# Nanobody substitutions at a helical surface of an OsmC family protein

The binder covers a largely helical surface of an OsmC family protein from Lapidilactobacillus, together with an adjoining loop and strand. Hydrophobic side chains lie there among exposed arginines, a glutamate and several amides. The binder is a 124-residue nanobody (VHH). All structures and outcomes are computed, and none has been tested by experiment.

Target sequence, possibly one domain of the protein: METLTFNQTANGLQNTQTETWTFKRGVGYAPVQALVSATAVCESYVYQEILTNSKINYTFEKTVVSYEREETGHVNPIKSMSVTFYLKGVPAEKQGLATRALRLVQANCPVSQSLNPNIQISETIIFDD

Starting nanobody sequence: QVQLQESGGGLVQAGGSLRLSCAASGRTDDSVAMGWFRQAPGKEREFVAAVGLLLDRTYYADSVKGRFTISRDNAKNTVFLQMNSLKPEDTAVYYCAGDLGIYRQPSPDDVDYWGKGTQVTVSS

Predicted structure:
């Protein structure tokens, strides 16, 4: 299992492990990491759109994505992704709705929609007050 | 507790139209989506259409795109399914589905509340 973390900054979601857009081996993104990163960030923007349209107050802290690859064969495609959103400042009475809103993220994310249906994608939220 | 009541099913000739309604009652303030599934005899229950309540977006199975339209009445917690250009293959019991998850492939396992169903029969 490998994990990528994206902190919300003034310049958007930023990977904690690299600040460069490069695919040079050993520097920046591996191609699989770029696909995982695009998925996690797309879902983060969709989730925030849903929360904003629902009038839920929040501060977006970070996104953490963990992924597994198939271990058999030579190609080892992505098997699964687990995307976790960390929010601050969500009122207690709105946390139930914010959690249920996760059920709309994949349908509204063009990156998730473009992936092979066999890749299992799941979303969770942590209220990190 | 949410309760769902369907209406509008019946017998119609191929090429015809029907409009289904589903009224939701009880606590609906945490609902994020409502929609329709259908089940033909001997088949598994399959997704038809849904409306996302938080983004007000609609979703359709490929088999019904362009023929069916889902809509809602916000004031009455009611969703509608307008079914046009009906085919014999559309014959099924249609179930209202409440508070469903709309993932990349909508599934009956992601539905919290079901209606009792309404029969739609499309004759040749």
């Amino acid at each position: 299992m490998e994990t990528l973390t994206f902190n919300q900054t003034a310049n958007g979601l930023q990977n904690t492990q690299t600040e460069t857009w490069t695919f040079k081996r050993g520097v920046g993104y591996a191609p699989v990491q770029a696909l995982v990163s695009a998925t996690a960030v797309c879902e983060s923007y969709v989730y925030q759109e849903i929360l904003t349209n629902s009038k839920i107050n929040y501060t977006f802290e970070k996104t953490v994505v963990s992924y597994e690859r198939e271990e058999t064969g030579h190609v080892n495609p992505i098997k699964s992704m687990s995307v976790t959103f960390y929010l601050k400042g969500v009122p207690a009475e709105k946390q139930g709705l914010a959690t249920r809103a996760l059920r709309l993220v994949q349908a509204n994310c063009p990156v998730s929609q473009s992936l092979n249906p066999n890749i299992q994608i799941s979303e969770t939220i942590i209220f990190d007050d | 507790q949410v309760q769902l009541q369907e209406s509008g099913g019946g017998l119609v000739q191929a090429g015809g139209s029907l409009r289904l309604s589903c009224a939701a009652s009880g606590r609906t303030d945490d609902s994020v989506a409502m929609g329709w599934f259908r089940q033909a005899p001997g088949k598994e229950r399959e997704f038809v259409a849904a409306v996302g309540l938080l983004l007000d977006r609609t979703y359709y199975a490929d088999s019904v795109k362009g023929r069916f339209t889902i809509s809602r009445d916000n004031a009455k917690n009611t969703v509608f399914l307008q079914m046009n250009s009906l085919k014999p293959e559309d014959t099924a019991v249609y179930y209202c589905a409440g508070d469903l998850g709309i993932y990349r492939q909508p599934s009956p396992d992601d539905v919290d509340y079901w209606g009792k169903g309404t029969q739609v029969t499309v004759s040749s």

Numbering is sequential along each chain and follows no antibody scheme. Substitutions are always in the binder, and each design is made from and compared with the current lead, initially the starting nanobody.

## Design 1: D99R/R104Y

Both substitutions fall in CDR3. Binder D99 forms a salt bridge with target R100 and a backbone hydrogen bond to R103. Binder R104 hydrogen bonds to the backbone of target S112, L115, N116 and I119, and packs against S112, Q113 and I121.

The design is far less likely to bind, by the model, and no reliable pose emerges. An arginine facing the target's arginines could turn attraction into repulsion, though the tyrosine may also contribute.

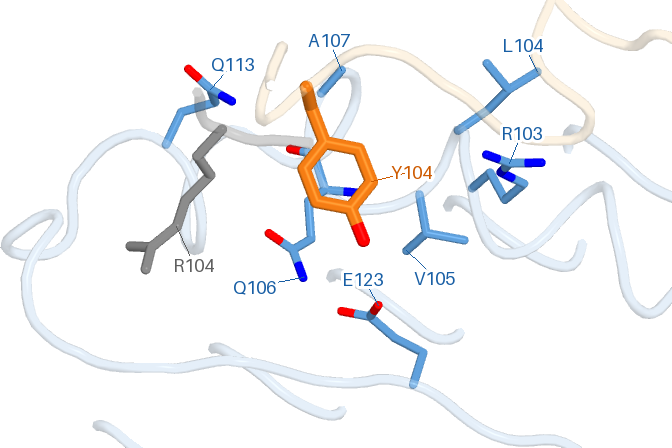
R104Y laid onto the starting pose near target Q106, Q113 and E123, with the old side chain gray, the new one orange and target residues blue. In every panel, a dashed line is a polar contact in that particular model; a bond that most other predictions lack is treated as absent in the text.

## Design 2: Y59F/R104L

Binder Y59, in CDR2, rests on target A107 and hydrogen bonds to N108, while binder R104 bonds to the target backbone from S112 to I119.

Together the substitutions are predicted to impair binding severely, leaving the nanobody without a dependable placement. Both remove side-chain hydrogen bonding, and the combined loss may be too great, but neither can be blamed alone.

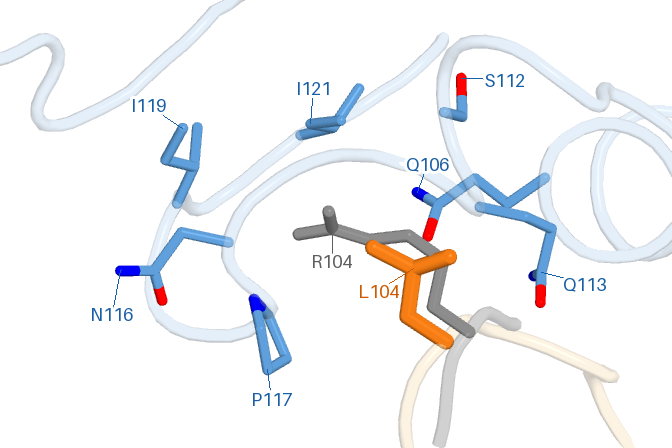
R104L with target S112, Q113, N116, P117 and I119.

## Design 3: D110S

In CDR3, binder D110 makes a backbone hydrogen bond to target R103.

The design performs about as well as the current lead in silico and is not carried forward. Serine makes little contact with R103, while binder Y103 gains a main-chain hydrogen bond with target A107. The acidic side chain appears dispensable here.

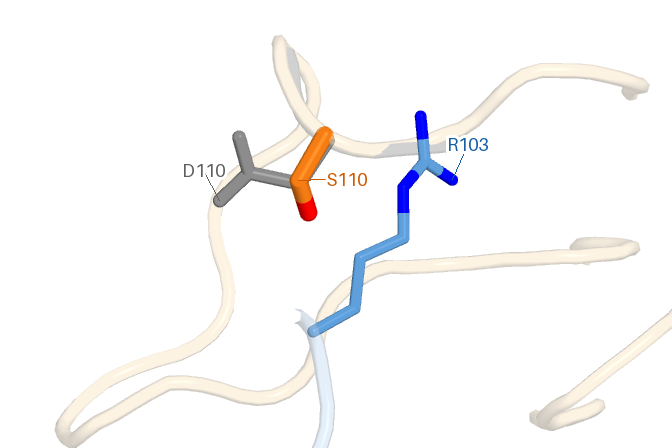
D110S beside target R103.

## Design 4: V32D/D99Q

Binder V32, in CDR1, packs against target R100 and L104. Binder D99 pairs with that same arginine and also bonds to R103.

The model finds this design much less likely to bind and cannot position it with confidence. Aspartate probably suits a leucine contact poorly, and neutral glutamine cannot form a salt bridge. Either could account for the result.

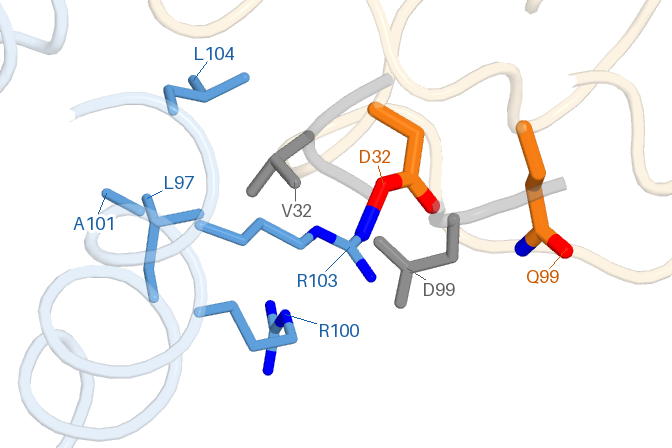
V32D/D99Q with target R100, R103 and L104.

## Design 5: I102L

Binder I102, in CDR3, makes main-chain hydrogen bonds with the backbone of target R103 and A107, and packs against L104 and A107.

The substitution is predicted to improve binding, and the design becomes the current lead. Leucine keeps both hydrogen bonds and the contact with target L104, but no longer packs against A107. The contacts do not explain the gain; moving the side-chain branch away from the backbone may let the loop sit more comfortably.

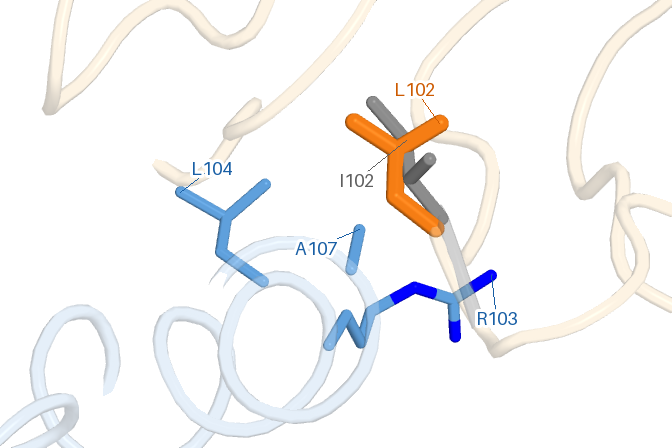
I102L with target R103, L104 and A107.

## Design 6: R57D

Binder R57, in CDR2, forms a salt bridge with target E49 and a hydrogen bond to N108.

With aspartate here, the nanobody is predicted to bind more weakly. The bond to N108 survives, but the salt bridge is gone. Binder L55 also loses contact with target E49 and N108, and binder Q105 with target P117. A negative charge near the glutamate probably loosens this edge of the interface.

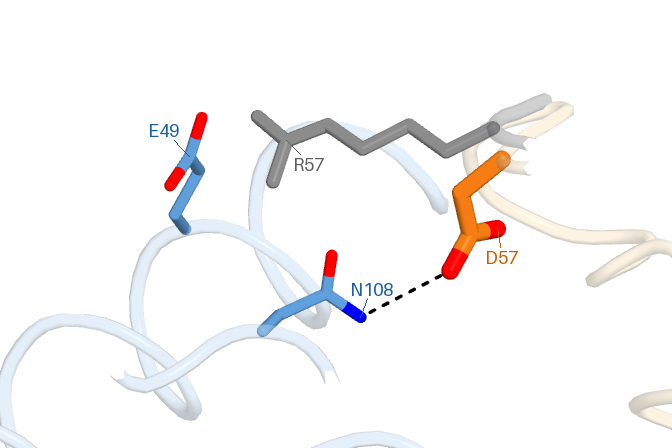
R57D with target E49 and N108.

## Design 7: V32L

In the current lead, binder V32 lies against target R100, R103 and L104. Leucine adds one carbon and remains hydrophobic.

The design underperforms by a wide margin in silico, with no credible pose. Hydrophobicity alone is evidently not enough, and the space against the helix may fit only a compact side chain.

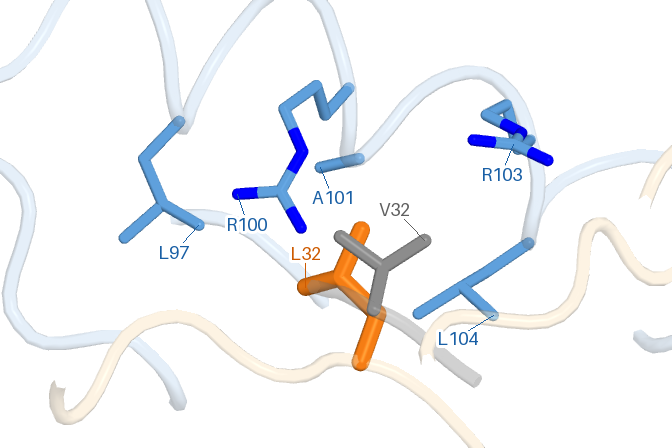
V32L with target R100, R103 and L104.

## Design 8: R104L/Q105R

Binder R104 retains its bonds to the target backbone and its packing on S112, Q113 and I121, and also makes a backbone hydrogen bond to Q106. Its neighbor Q105 touches target P117.

This design is predicted to bind more tightly and takes over as the current lead. Binder L104 gives up the arginine's side-chain bonds, keeps the backbone bond to Q106, and packs against target Q106, S112, Q113 and P117. Binder R105 stays on P117.

Nonpolar packing may compensate for polar bonds that come at the cost of stripping water from a charge. R104L also appears in design 2, so its effect seems to depend on the accompanying residues, and the credit here belongs to the pair.

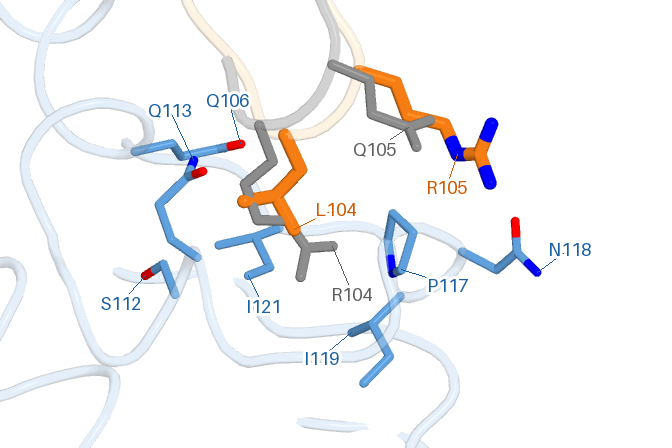
R104L/Q105R with target Q106, S112, Q113 and P117.

## Design 9: D30K

Binder D30, in CDR1, packs against target R100 and makes a backbone hydrogen bond to it.

Lysine is predicted to impair binding greatly, and the complex has no well-defined arrangement. Although the hydrogen bond involves the backbone, side-chain charge probably still matters, since lysine would place a positive group beside the arginine.

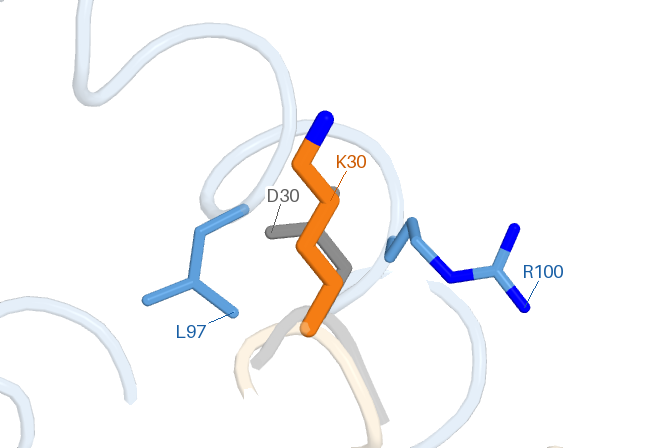
D30K laid onto the current lead's pose near target L97 and R100.

## Design 10: L54V/Y103N

Binder L54, in CDR2, contacts a hydrophobic patch formed by target I50, L97, A101 and L104. Binder Y103, in CDR3, lies against target R103 and Q106.

By the model, binding becomes far less likely, and no trustworthy pose is found. Both replacements are smaller and may leave gaps at two separate parts of the interface. Their individual effects are unresolved.

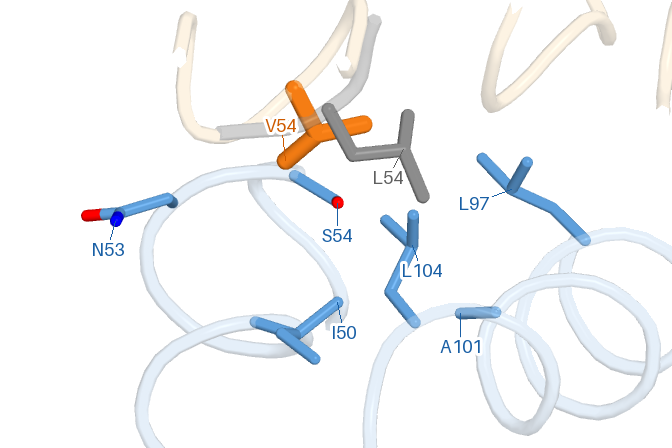
L54V with target I50, L97, A101 and L104.

## Design 11: L55V/L104Y

Binder L55, in CDR2, packs against target E49, I50, N53 and N108. Binder L104 packs against target Q106, S112, Q113 and P117.

Predicted binding is much weaker. Valine reaches only I50, while tyrosine keeps the backbone bond to Q106 but packs only on Q113 and P117. One side chain may be too short and the other too bulky, with no way to divide the loss between them.

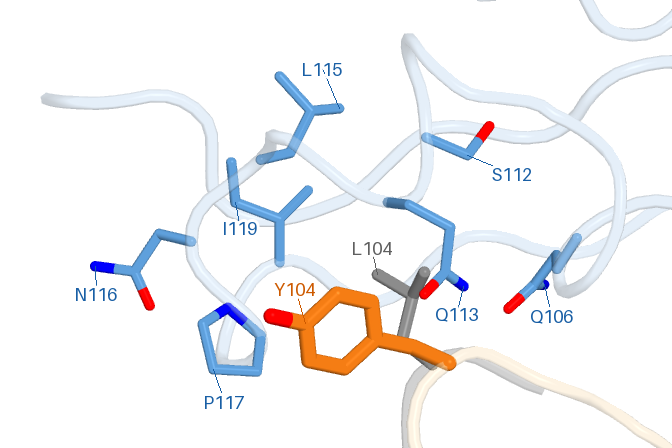
L104Y with target Q106, S112, Q113 and P117.

## Design 12: Y103Q

The ring of binder Y103 rests against target R103 and Q106.

This single substitution underperforms heavily in silico. Glutamine still touches Q106 but loses target R103, and binder L104 loses its contact with target P117. The broad aromatic face probably both covers the arginine and steadies the neighboring part of CDR3, which an amide would do less well.

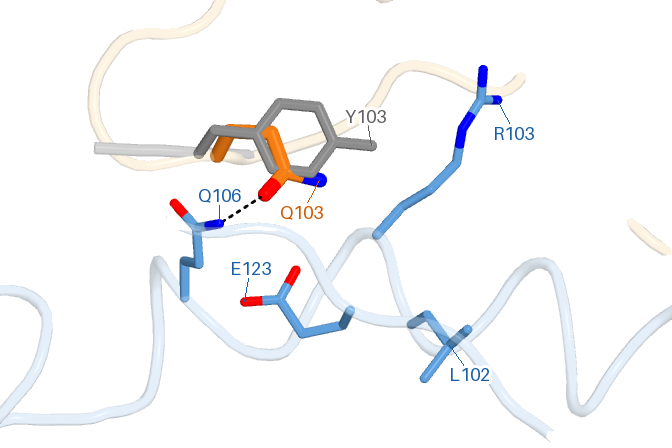
Y103Q with target R103 and Q106.

## Design 13: D110G

Binder D110 contacts target R103 through a backbone hydrogen bond, and glycine removes its side chain entirely.

The design is less likely to bind, by the model. The hydrogen bond persists, but binder L55 loses target E49 and binder L104 loses target P117. Because serine is tolerated in an earlier background, added loop flexibility is a likelier cause than lost charge.

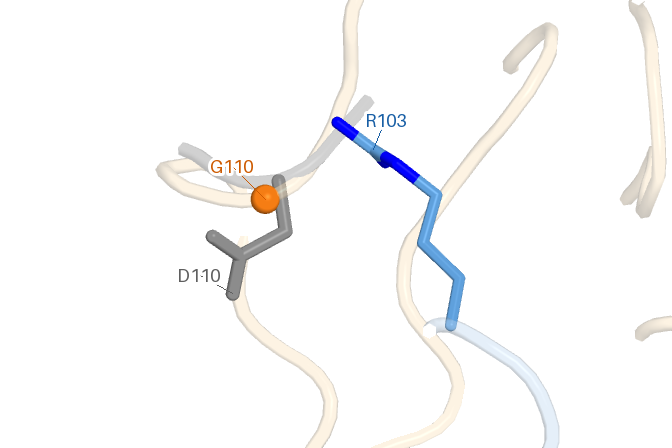
D110G beside target R103.

## Design 14: D30W/L55F

Binder D30 packs on and hydrogen bonds to target R100, and binder L55 lies among target E49, I50, N53 and N108.

The two aromatic substitutions are predicted to impair binding sharply. Tryptophan keeps both interactions with R100 and adds packing on target G96, while phenylalanine keeps I50, N53 and N108 but loses E49. Binder L54 also parts from target I50 and L97. The added bulk may lift CDR2 off the hydrophobic patch, although neither ring is tested alone.

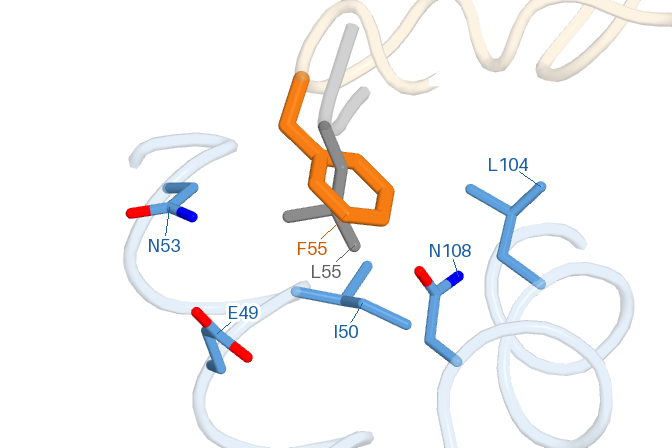
L55F with target E49, I50, N53 and N108.

## Design 15: G52D/Y59F

In CDR2, binder G52 only grazes target L104. Binder Y59 packs against target A107 and N108 and hydrogen bonds to the latter.

The design outperforms the current lead in silico and replaces it. D52 packs against target L104 and hydrogen bonds to N108, while F59 keeps only A107. Binder L102 regains contact with target A107, although binder V32 loses target R103 and binder L54 loses target L97 and A101.

Aspartate seems to take over the bond that the tyrosine hydroxyl supplied. This could help explain the contrast with design 2, where Y59F has no such partner, but neither substitution is isolated.

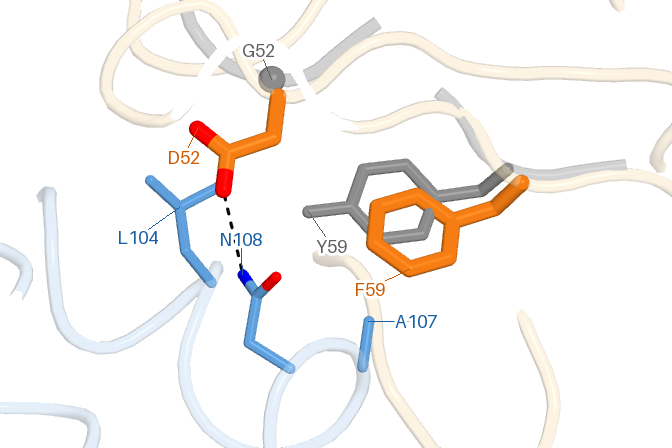
G52D/Y59F with target L104, A107 and N108.

## Design 16: L54D/L102F

Binder L54 now packs against target I50 and L104. Binder L102 packs against target L104 and A107 and makes main-chain hydrogen bonds with R103 and A107.

The nanobody is predicted to bind far more weakly and adopts no convincing pose. A charge on the hydrophobic patch, a ring crowding the helix, or both may be responsible.

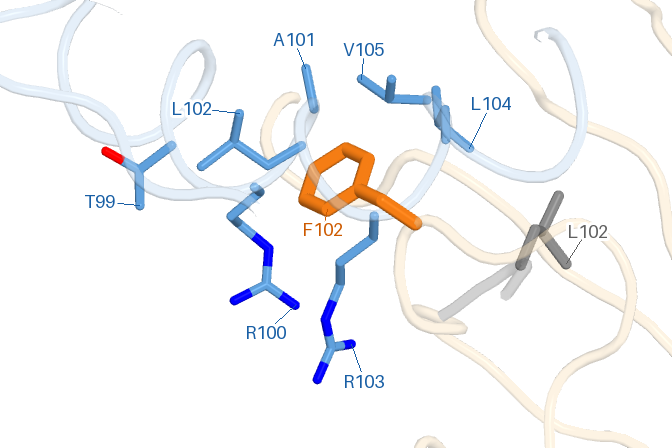
L102F laid onto the current lead's pose near target R100, R103 and L104.

## The resulting nanobody

The best overall is design 15, which carries G52D/Y59F/I102L/R104L/Q105R. It is far more likely to bind than the starting nanobody, by the model, although confidence in its interface is only moderate. In this complex, binder R105 also hydrogen bonds to target N118.

Final nanobody sequence: QVQLQESGGGLVQAGGSLRLSCAASGRTDDSVAMGWFRQAPGKEREFVAAVDLLLDRTFYADSVKGRFTISRDNAKNTVFLQMNSLKPEDTAVYYCAGDLGLYLRPSPDDVDYWGKGTQVTVSS

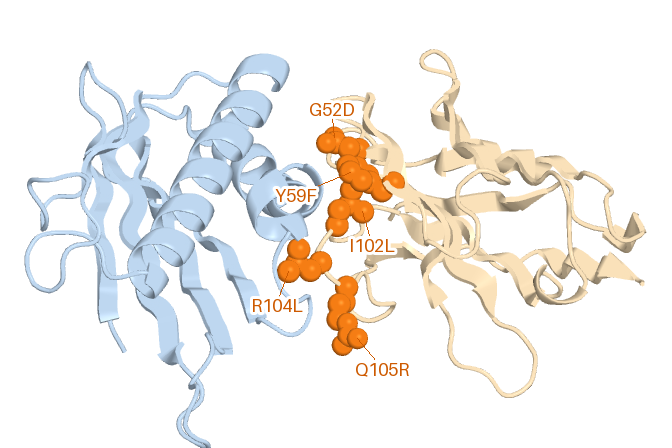
The final complex, with the target pale blue, the binder pale orange and the side chains that differ from the start as orange spheres.

## What the predictions favor at this surface

The predictions favor complementary charges: binder D99 and D112 against target R100 and R103, D30 nearby, and binder R57 against target E49. D112 is never varied and D99 only in pairs, so their importance rests mainly on their contacts.

Nonpolar side chains appear to need a close fit. The favored binder residues are a compact valine at 32, leucines at 54, 55 and 102 around target I50, L104 and A107, and an aromatic ring at 103 against target R103 and Q106. Two changes are supported only as pairs: binder L104 with R105 near target P117, and binder D52 with F59, which preserves a hydrogen bond to target N108.

The predictions argue against positive charge at binder position 30, negative charge at 57, a longer side chain at 32, an amide at 103 and glycine at 110. Less certainly, because the evidence comes from paired substitutions, they also disfavor removing the acid at 99, shortening or charging the CDR2 leucines, and placing aromatic rings at 30, 55, 102 or 104.